# Shaping a minibinder against the Toprim domain of RecR

A leucine on a surface loop marks this site on the Toprim domain of recombination protein RecR from Anaplasma marginale. Beside the loop, a helical stretch presents methionine, valine, histidine and tyrosine side chains.

Target sequence: SIICVVEELGDLWAFERGRIYSGVYHVLGGALSALSGIGPEDLNLGGIVDRIRTHGVKEVIVATSNDMDGQVTCHYIAQMVKGTDAKVTRLACGIP

Starting minibinder, 63 residues: GPMDLYLQLLDAGARRGMSTEEALRAARVMAKFKGVSEEELARDMDYLRFYYRGARRRAAANQ

Predicted complex (target, then binder):
């Protein structure tokens, strides 16, 4: 199975409306930001690995924004997932 | 290149009026988020410091 990680609920709605994806979502509630002081403890990041293991997830699609914060967030998630059997796919343009 | 995100960070920090030390601390935080060791970042720290002085001048000139 596949899980799609998005920053906000609005991103989830964009995927749903476009019929791009019909699987499970994981909503972070924002993005990492070194300048604004938003760290991993401020986001719903801790549950990603647990969900991968619980649902037997084989692929994690990271749909964070293309800006600086979204790119950093993607790198962080990729590091978290490396400890699992799942592969990471990054959407180059984020959510349309 | 591999430094693009750090340079974007420093440009944004300069626009926010951050001191040099504040901006470089933010660069270390970004490196931590990216899984880059302090040793790896240290090789580029002198360049980032030099870059930031220019970024501050550019931000001040555009005000």

All structures and effects on binding described here were computational predictions, and none was measured.

In the starting model, binder Leu9, Arg16 and Met18 gathered around that loop leucine, target Leu35, while binder Leu5 lay against target Met68 and Gln71. The binder's second helix supplied Val29, Met30, Phe33 and Lys34, which together spanned the target's loop and helix. Each trial mutated the best design so far, called the template, and was compared with it.

## 1. Glutamine 8 to phenylalanine, leucine 9 to lysine, phenylalanine 33 to serine

With these three mutations, predicted binding weakened sharply. In the binder's first helix, Gln8 had only grazed target Met68, but Leu9 had packed against target Leu35 and Met68. In the second helix, Phe33 had touched target Leu32, Ala34, Gly39, Pro40 and Val72.

The variant could not be placed reliably and was dropped. Putting a charge and a small hydroxyl group at two hydrophobic contacts probably hurt, though the effects were not separated.

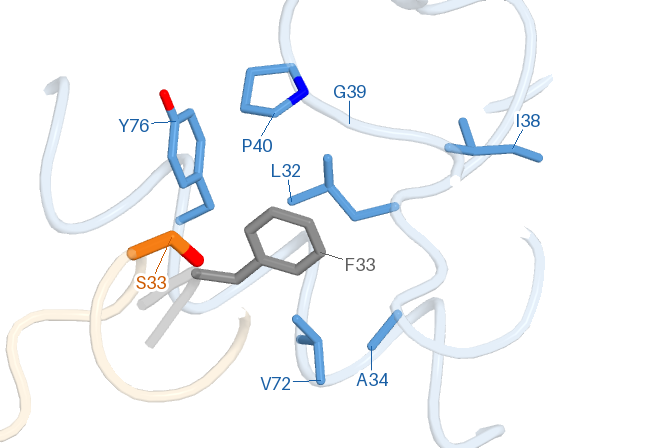
Phenylalanine 33 to serine, laid onto the template's pose, with the old side chain gray, the new one orange, and target residues including Leu32, Pro40 and Val72 blue. Each close-up shows one of several predicted models, with close polar atoms joined by dashes; only those that persist from model to model count as bonds in the text.

## 2. Glycine 13 to alanine

Judged against the template, the alanine variant's predicted hold on the target was firmer. This first-helix position only brushed target Leu35 before and after, so contacts did not explain the gain. Alanine favors a helix more than flexible glycine does, and it may have steadied the segment carrying binder Leu9 and Arg16. The variant became the template.

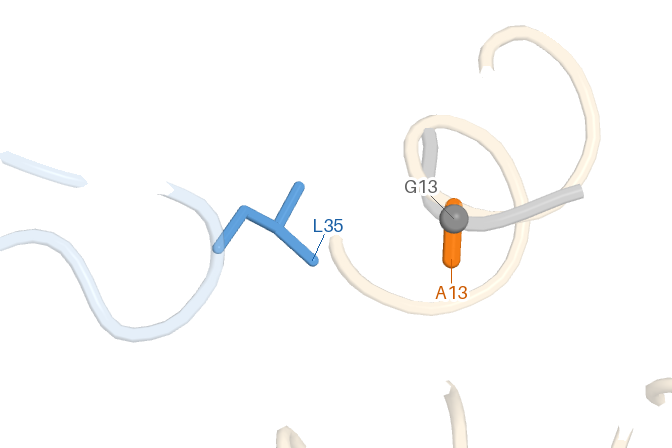
Glycine 13 to alanine, beside target Leu35.

## 3. Methionine 18 to leucine

When leucine replaced methionine 18, modelled binding declined. From a binder loop, Met18 had packed on target Leu35, which the new leucine hardly reached. Both side chains are hydrophobic, but methionine is longer and unbranched, so reach was the likely difference. The template kept Met18.

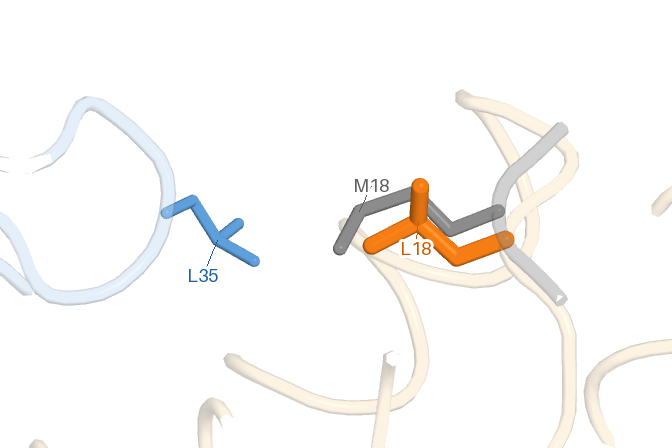
Methionine 18 to leucine, beside target Leu35.

## 4. Phenylalanine 33 to methionine

For this mutation, the computed call was much weaker binding than the template's. The ring of binder Phe33 had bridged the target's loop and its helical Val72, whereas the methionine variant found no dependable pose. Hydrophobic character alone seemed insufficient, perhaps because a flexible chain cannot supply the broad, rigid face of a ring. Phe33 stayed.

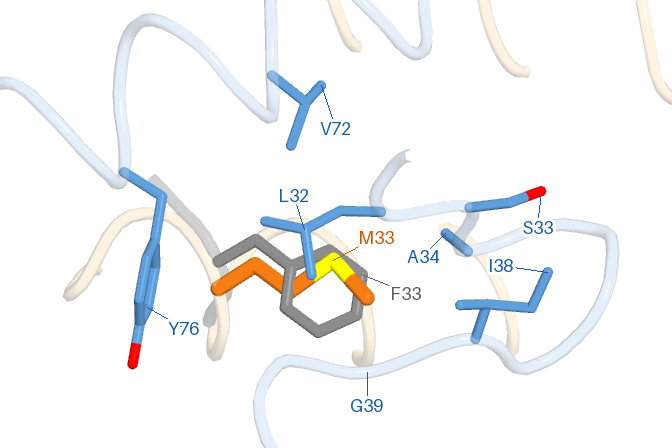
Phenylalanine 33 to methionine, among target residues including Leu32, Ala34, Val72 and Tyr76.

## 5. Lysine 34 to asparagine

The prediction placed the asparagine variant far below the template. Binder Lys34, at the end of the second helix, had hydrogen-bonded to target His75 in the starting model, but in this template it only skimmed target His75 and Gln79. Even so, the variant had no trustworthy pose and was set aside.

Such light contacts did not account for so large a loss. Asparagine lacks lysine's long hydrocarbon stem and is less suited to a helix, and either difference could have mattered.

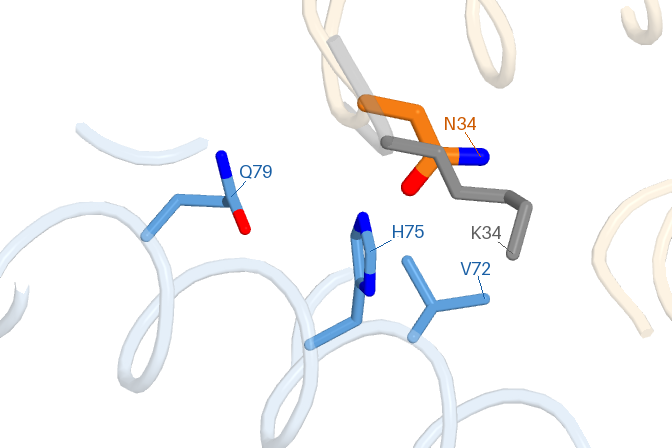
Lysine 34 to asparagine, near target Val72, His75 and Gln79.

## 6. Alanine 13 to glycine, methionine 30 to glutamate, phenylalanine 33 to arginine

With these mutations, expected binding fell steeply. Binder Met30 had rested on target Met68 and Val72, a helical turn from binder Phe33. Both positions now carried charges, which are costly to bury against nonpolar surfaces, and the helpful alanine at binder position 13 was gone too. The complex could not be modelled with confidence, and any of the three changes may have contributed. None was kept.

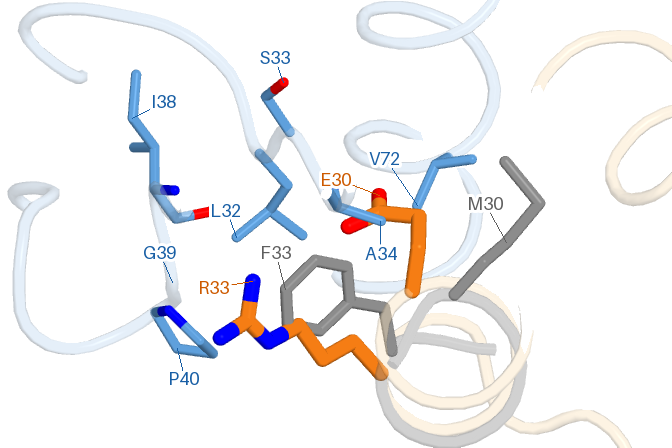
Phenylalanine 33 to arginine and methionine 30 to glutamate, laid onto the template's pose near target Leu32, Ala34, Pro40 and Val72.

## 7. Glutamine 8 to methionine, phenylalanine 33 to valine, glycine 35 to histidine

Compared with the template, this variant's predicted hold was far looser. Binder Gln8 and the loop residue Gly35 had made only glancing contact with target Met68 and Gln79, respectively. No convincing pose emerged, and the template stood. Trading the ring at binder position 33 for a short, branched valine was the likeliest cause, given trial 4, although the other mutations could not be cleared.

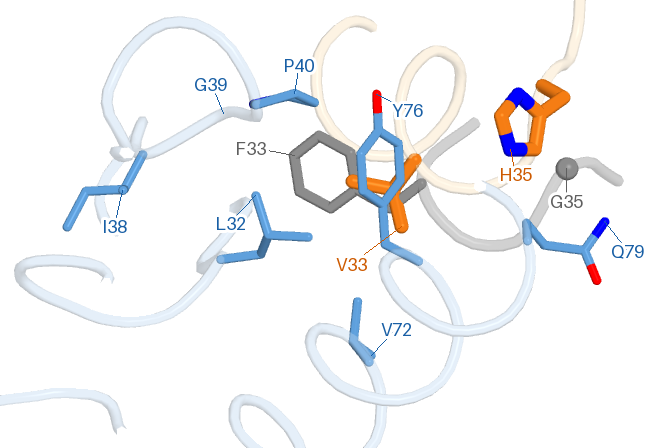
Phenylalanine 33 to valine and glycine 35 to histidine, near target Leu32, Pro40, Val72, Tyr76 and Gln79.

## 8. Glycine 1 to serine, phenylalanine 33 to tryptophan, lysine 34 to leucine

When these mutations entered the template, predicted binding improved greatly. Binder Trp33 kept the phenylalanine's partners and added target Ser33 and Tyr76. Binder Leu34 packed on target Val72 and His75, offering a nonpolar surface where lysine had made little contact. Position 1, at the binder's tip, had no lasting contact in either form.

Elsewhere, binder Arg16 gained a hydrogen bond to the backbone of target Leu35, and binder Ala26 settled against target Ala34. This trial alone could not apportion the credit. All three mutations were carried into the new template.

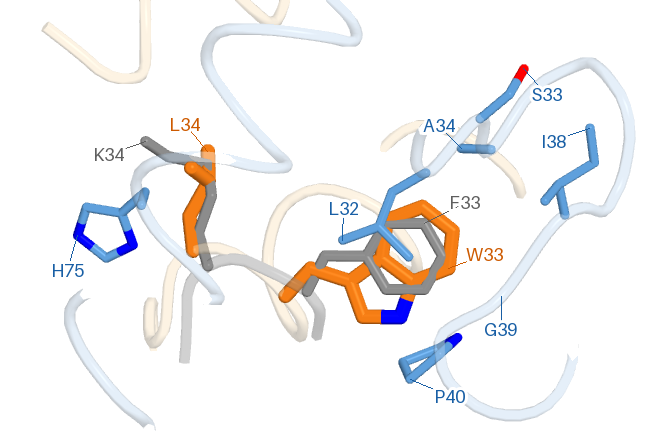
Phenylalanine 33 to tryptophan and lysine 34 to leucine, with target residues including Leu32, Ser33, Pro40 and His75.

## 9. Tryptophan 33 to phenylalanine

For this reversal, the computed call was binding about equal to the template's. The smaller ring gave up target Ser33 and Tyr76, and binder Arg16 lost its hydrogen bond, yet the core contacts with the target's loop and Val72 remained.

Either ring therefore seemed adequate. By inference, the gain in trial 8 owed more to binder Leu34, since Ser1 made no steady contact. The template retained Trp33.

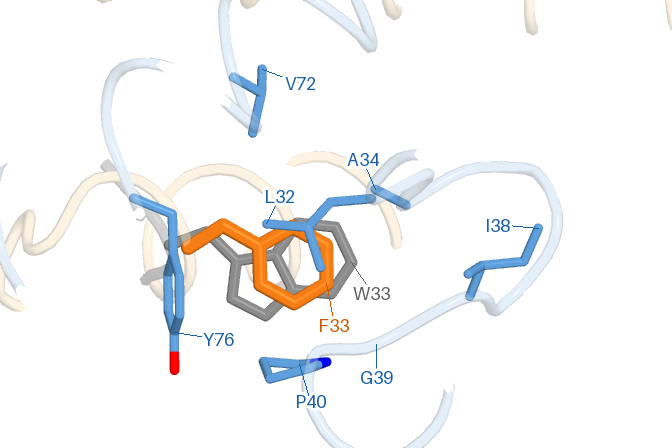
Tryptophan 33 to phenylalanine, among target Leu32, Ala34, Pro40, Val72 and Tyr76.

## 10. Valine 29 to glutamate

The prediction put the glutamate variant roughly level with the template. Val29, in the binder's second helix, had packed on target Ala34, which glutamate scarcely touched. The contact appeared dispensable, and the charge may have been tolerated because it could remain in water. Val29 stayed.

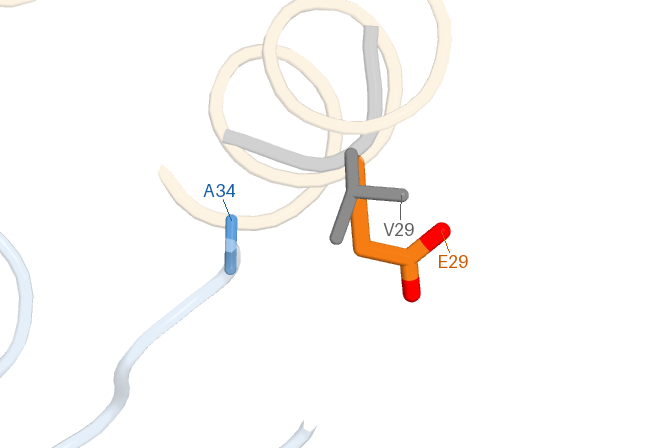
Valine 29 to glutamate, beside target Ala34.

## 11. Leucine 5 to asparagine, alanine 12 to histidine, leucine 34 to glutamine

With these mutations, modelled binding weakened greatly. In the binder's first helix, Asn5 kept target Met68 but lost Gln71, while His12 packed on target Leu35 and Met68, where alanine had only brushed Leu35. Binder Gln34 still lay against target Val72 and His75.

Contact was thus largely preserved, but its chemistry had changed. Replacing two leucines with polar amides plausibly cost hydrophobic burial, and the histidine may have crowded its neighbors. The variant was dropped without these possibilities being separated.

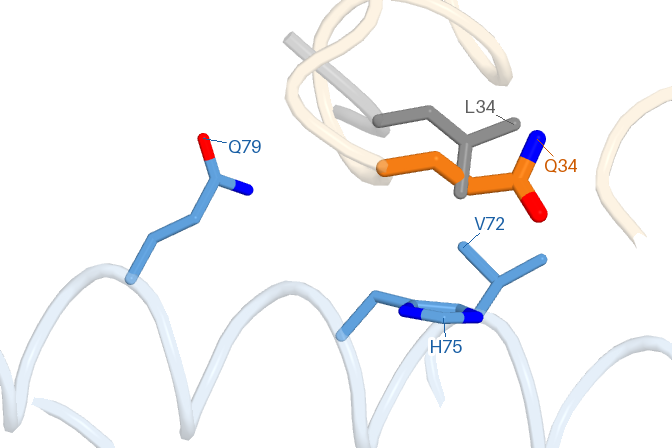
Leucine 34 to glutamine, near target Val72, His75 and Gln79.

## 12. Valine 29 to phenylalanine

Against the template, this variant's predicted hold was neither clearly firmer nor looser. Despite its size, the ring only grazed target Ala34, where valine had packed. Extra hydrophobic bulk apparently found nothing to fill here, and the template was unchanged.

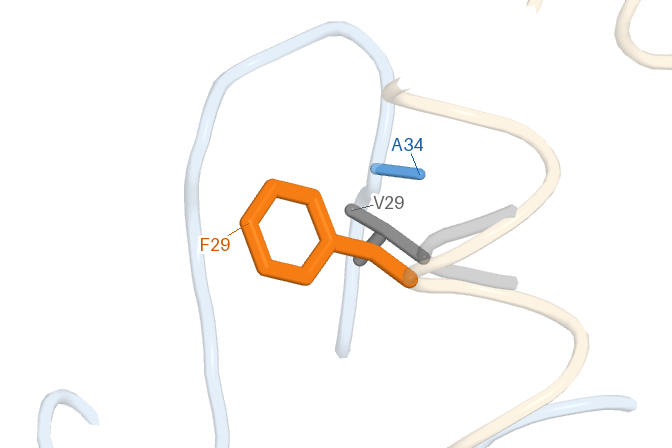
Valine 29 to phenylalanine, beside target Ala34.

## 13. Valine 29 to methionine

When methionine replaced valine 29, expected binding held about steady. Methionine preserved the packing on target Ala34, yet fared much like the glutamate and phenylalanine that had loosened it. Together, these variants suggested a permissive position at the edge of the interface. Valine was again retained.

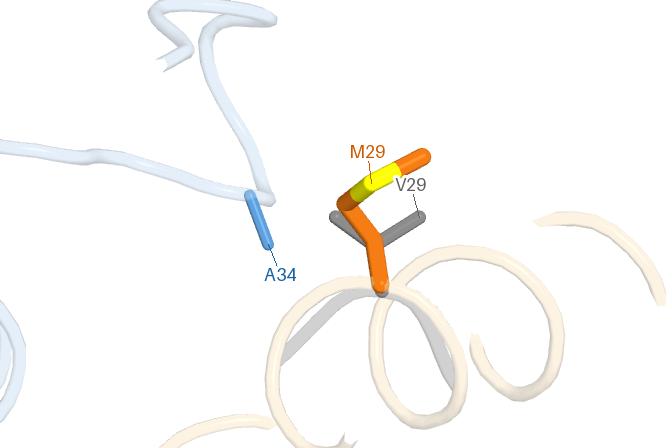
Valine 29 to methionine, beside target Ala34.

## 14. Methionine 3 to isoleucine, leucine 9 to glycine, valine 29 to glutamate

For this combination, the computed call was far weaker binding. Binder Gly9 hardly met target Leu35 and Met68, both of which leucine had packed against, and binder Leu5 also lost its contact with Met68.

Binder position 3, in the first helix, had no stable target contact before or after, and Glu29 alone had been neutral. That pointed to the glycine, which removed a hydrophobic bridge and may have loosened the helix, though it was not tested alone. The template stood.

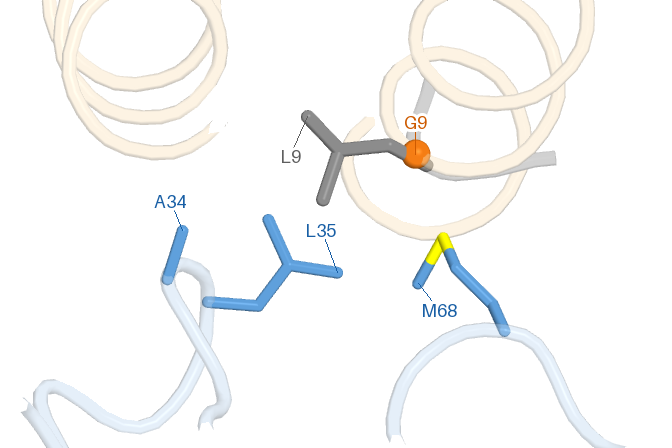
Leucine 9 to glycine, near target Ala34, Leu35 and Met68.

## 15. Leucine 34 to asparagine

The prediction ranked this variant far below the template. Binder Leu34 had packed on target Val72 and His75, whereas asparagine only skimmed those residues and Gln79. The two side chains are similar in shape, so this single mutation suggested that nonpolar packing, perhaps with better helix support, was what leucine supplied. Leu34 was kept.

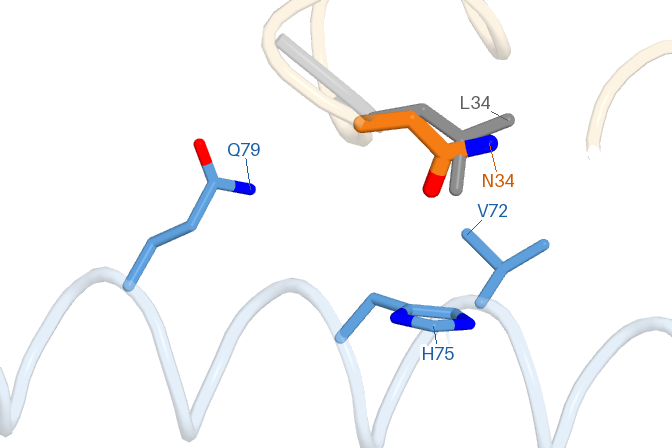
Leucine 34 to asparagine, near target Val72, His75 and Gln79.

## 16. Leucine 9 to proline

With proline in place of leucine 9, predicted binding dropped sharply. The leucine had linked target Leu35 and Met68, and the variant could not be positioned reliably. Proline lacks the backbone hydrogen that a helix needs for bonding, so it probably distorted the binder's first helix as well as removing that link. Leu9 stayed.

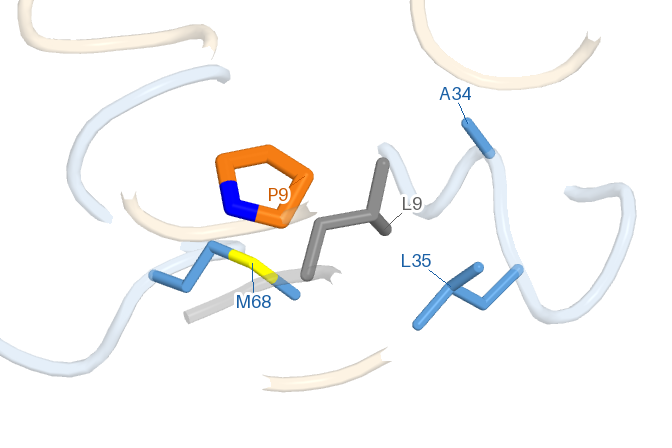
Leucine 9 to proline, near target Ala34, Leu35 and Met68.

## 17. Arginine 16 to lysine

Judged against the template, the lysine variant's modelled hold was about the same. From the binder's first helix, lysine still packed on target Leu35 but lacked arginine's hydrogen bond to that residue's backbone. As in trial 9, the bond seemed expendable, and either long side chain could provide the packing. The template kept Arg16.

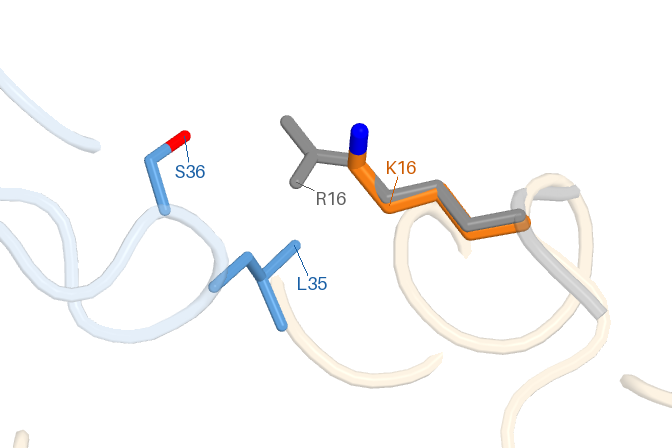
Arginine 16 to lysine, beside target Leu35 and Ser36.

## The best design

The best design overall was the template from trial 8: SPMDLYLQLLDAAARRGMSTEEALRAARVMAKWLGVSEEELARDMDYLRFYYRGARRRAAANQ

It carried glycine 1 to serine, glycine 13 to alanine, phenylalanine 33 to tryptophan and lysine 34 to leucine. Its predicted binding was far better than that of the start, and its interface was modelled with confidence.

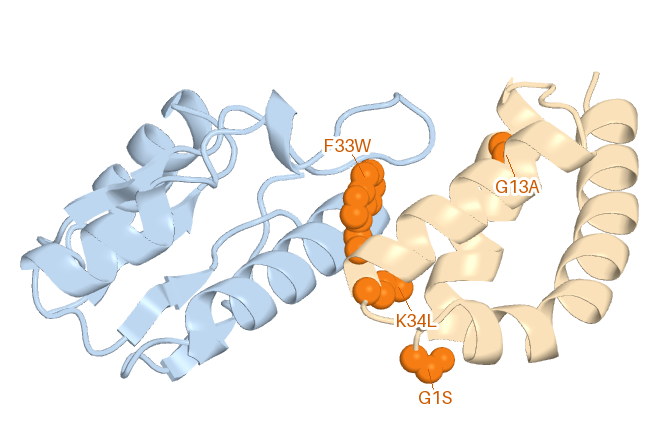
The whole final complex, with the target pale blue, the binder pale orange, and side chains that differ from the start as orange spheres.

## What this target wants from a binder

The predictions favored a largely hydrophobic face across two helices. On the binder's second helix, they favored phenylalanine or tryptophan at position 33, against the target's loop and Val72, and leucine at 34, against target Val72 and His75. Binder Met30 covered target Met68 and Val72, though it was never varied alone.

On the first helix, they favored leucine at 9 to bridge target Leu35 and Met68, and alanine over glycine at 13. Binder Leu5 added packing of untested individual value, and in the following loop, methionine at 18 did better than leucine. Binder position 29 tolerated every replacement tried, and 16 accepted arginine or lysine.

The predictions disfavored losing the ring at binder position 33, placing asparagine at 34 or putting proline at 9. They also went against combinations that put glycine, charges or polar amides in place of the central hydrophobic contacts.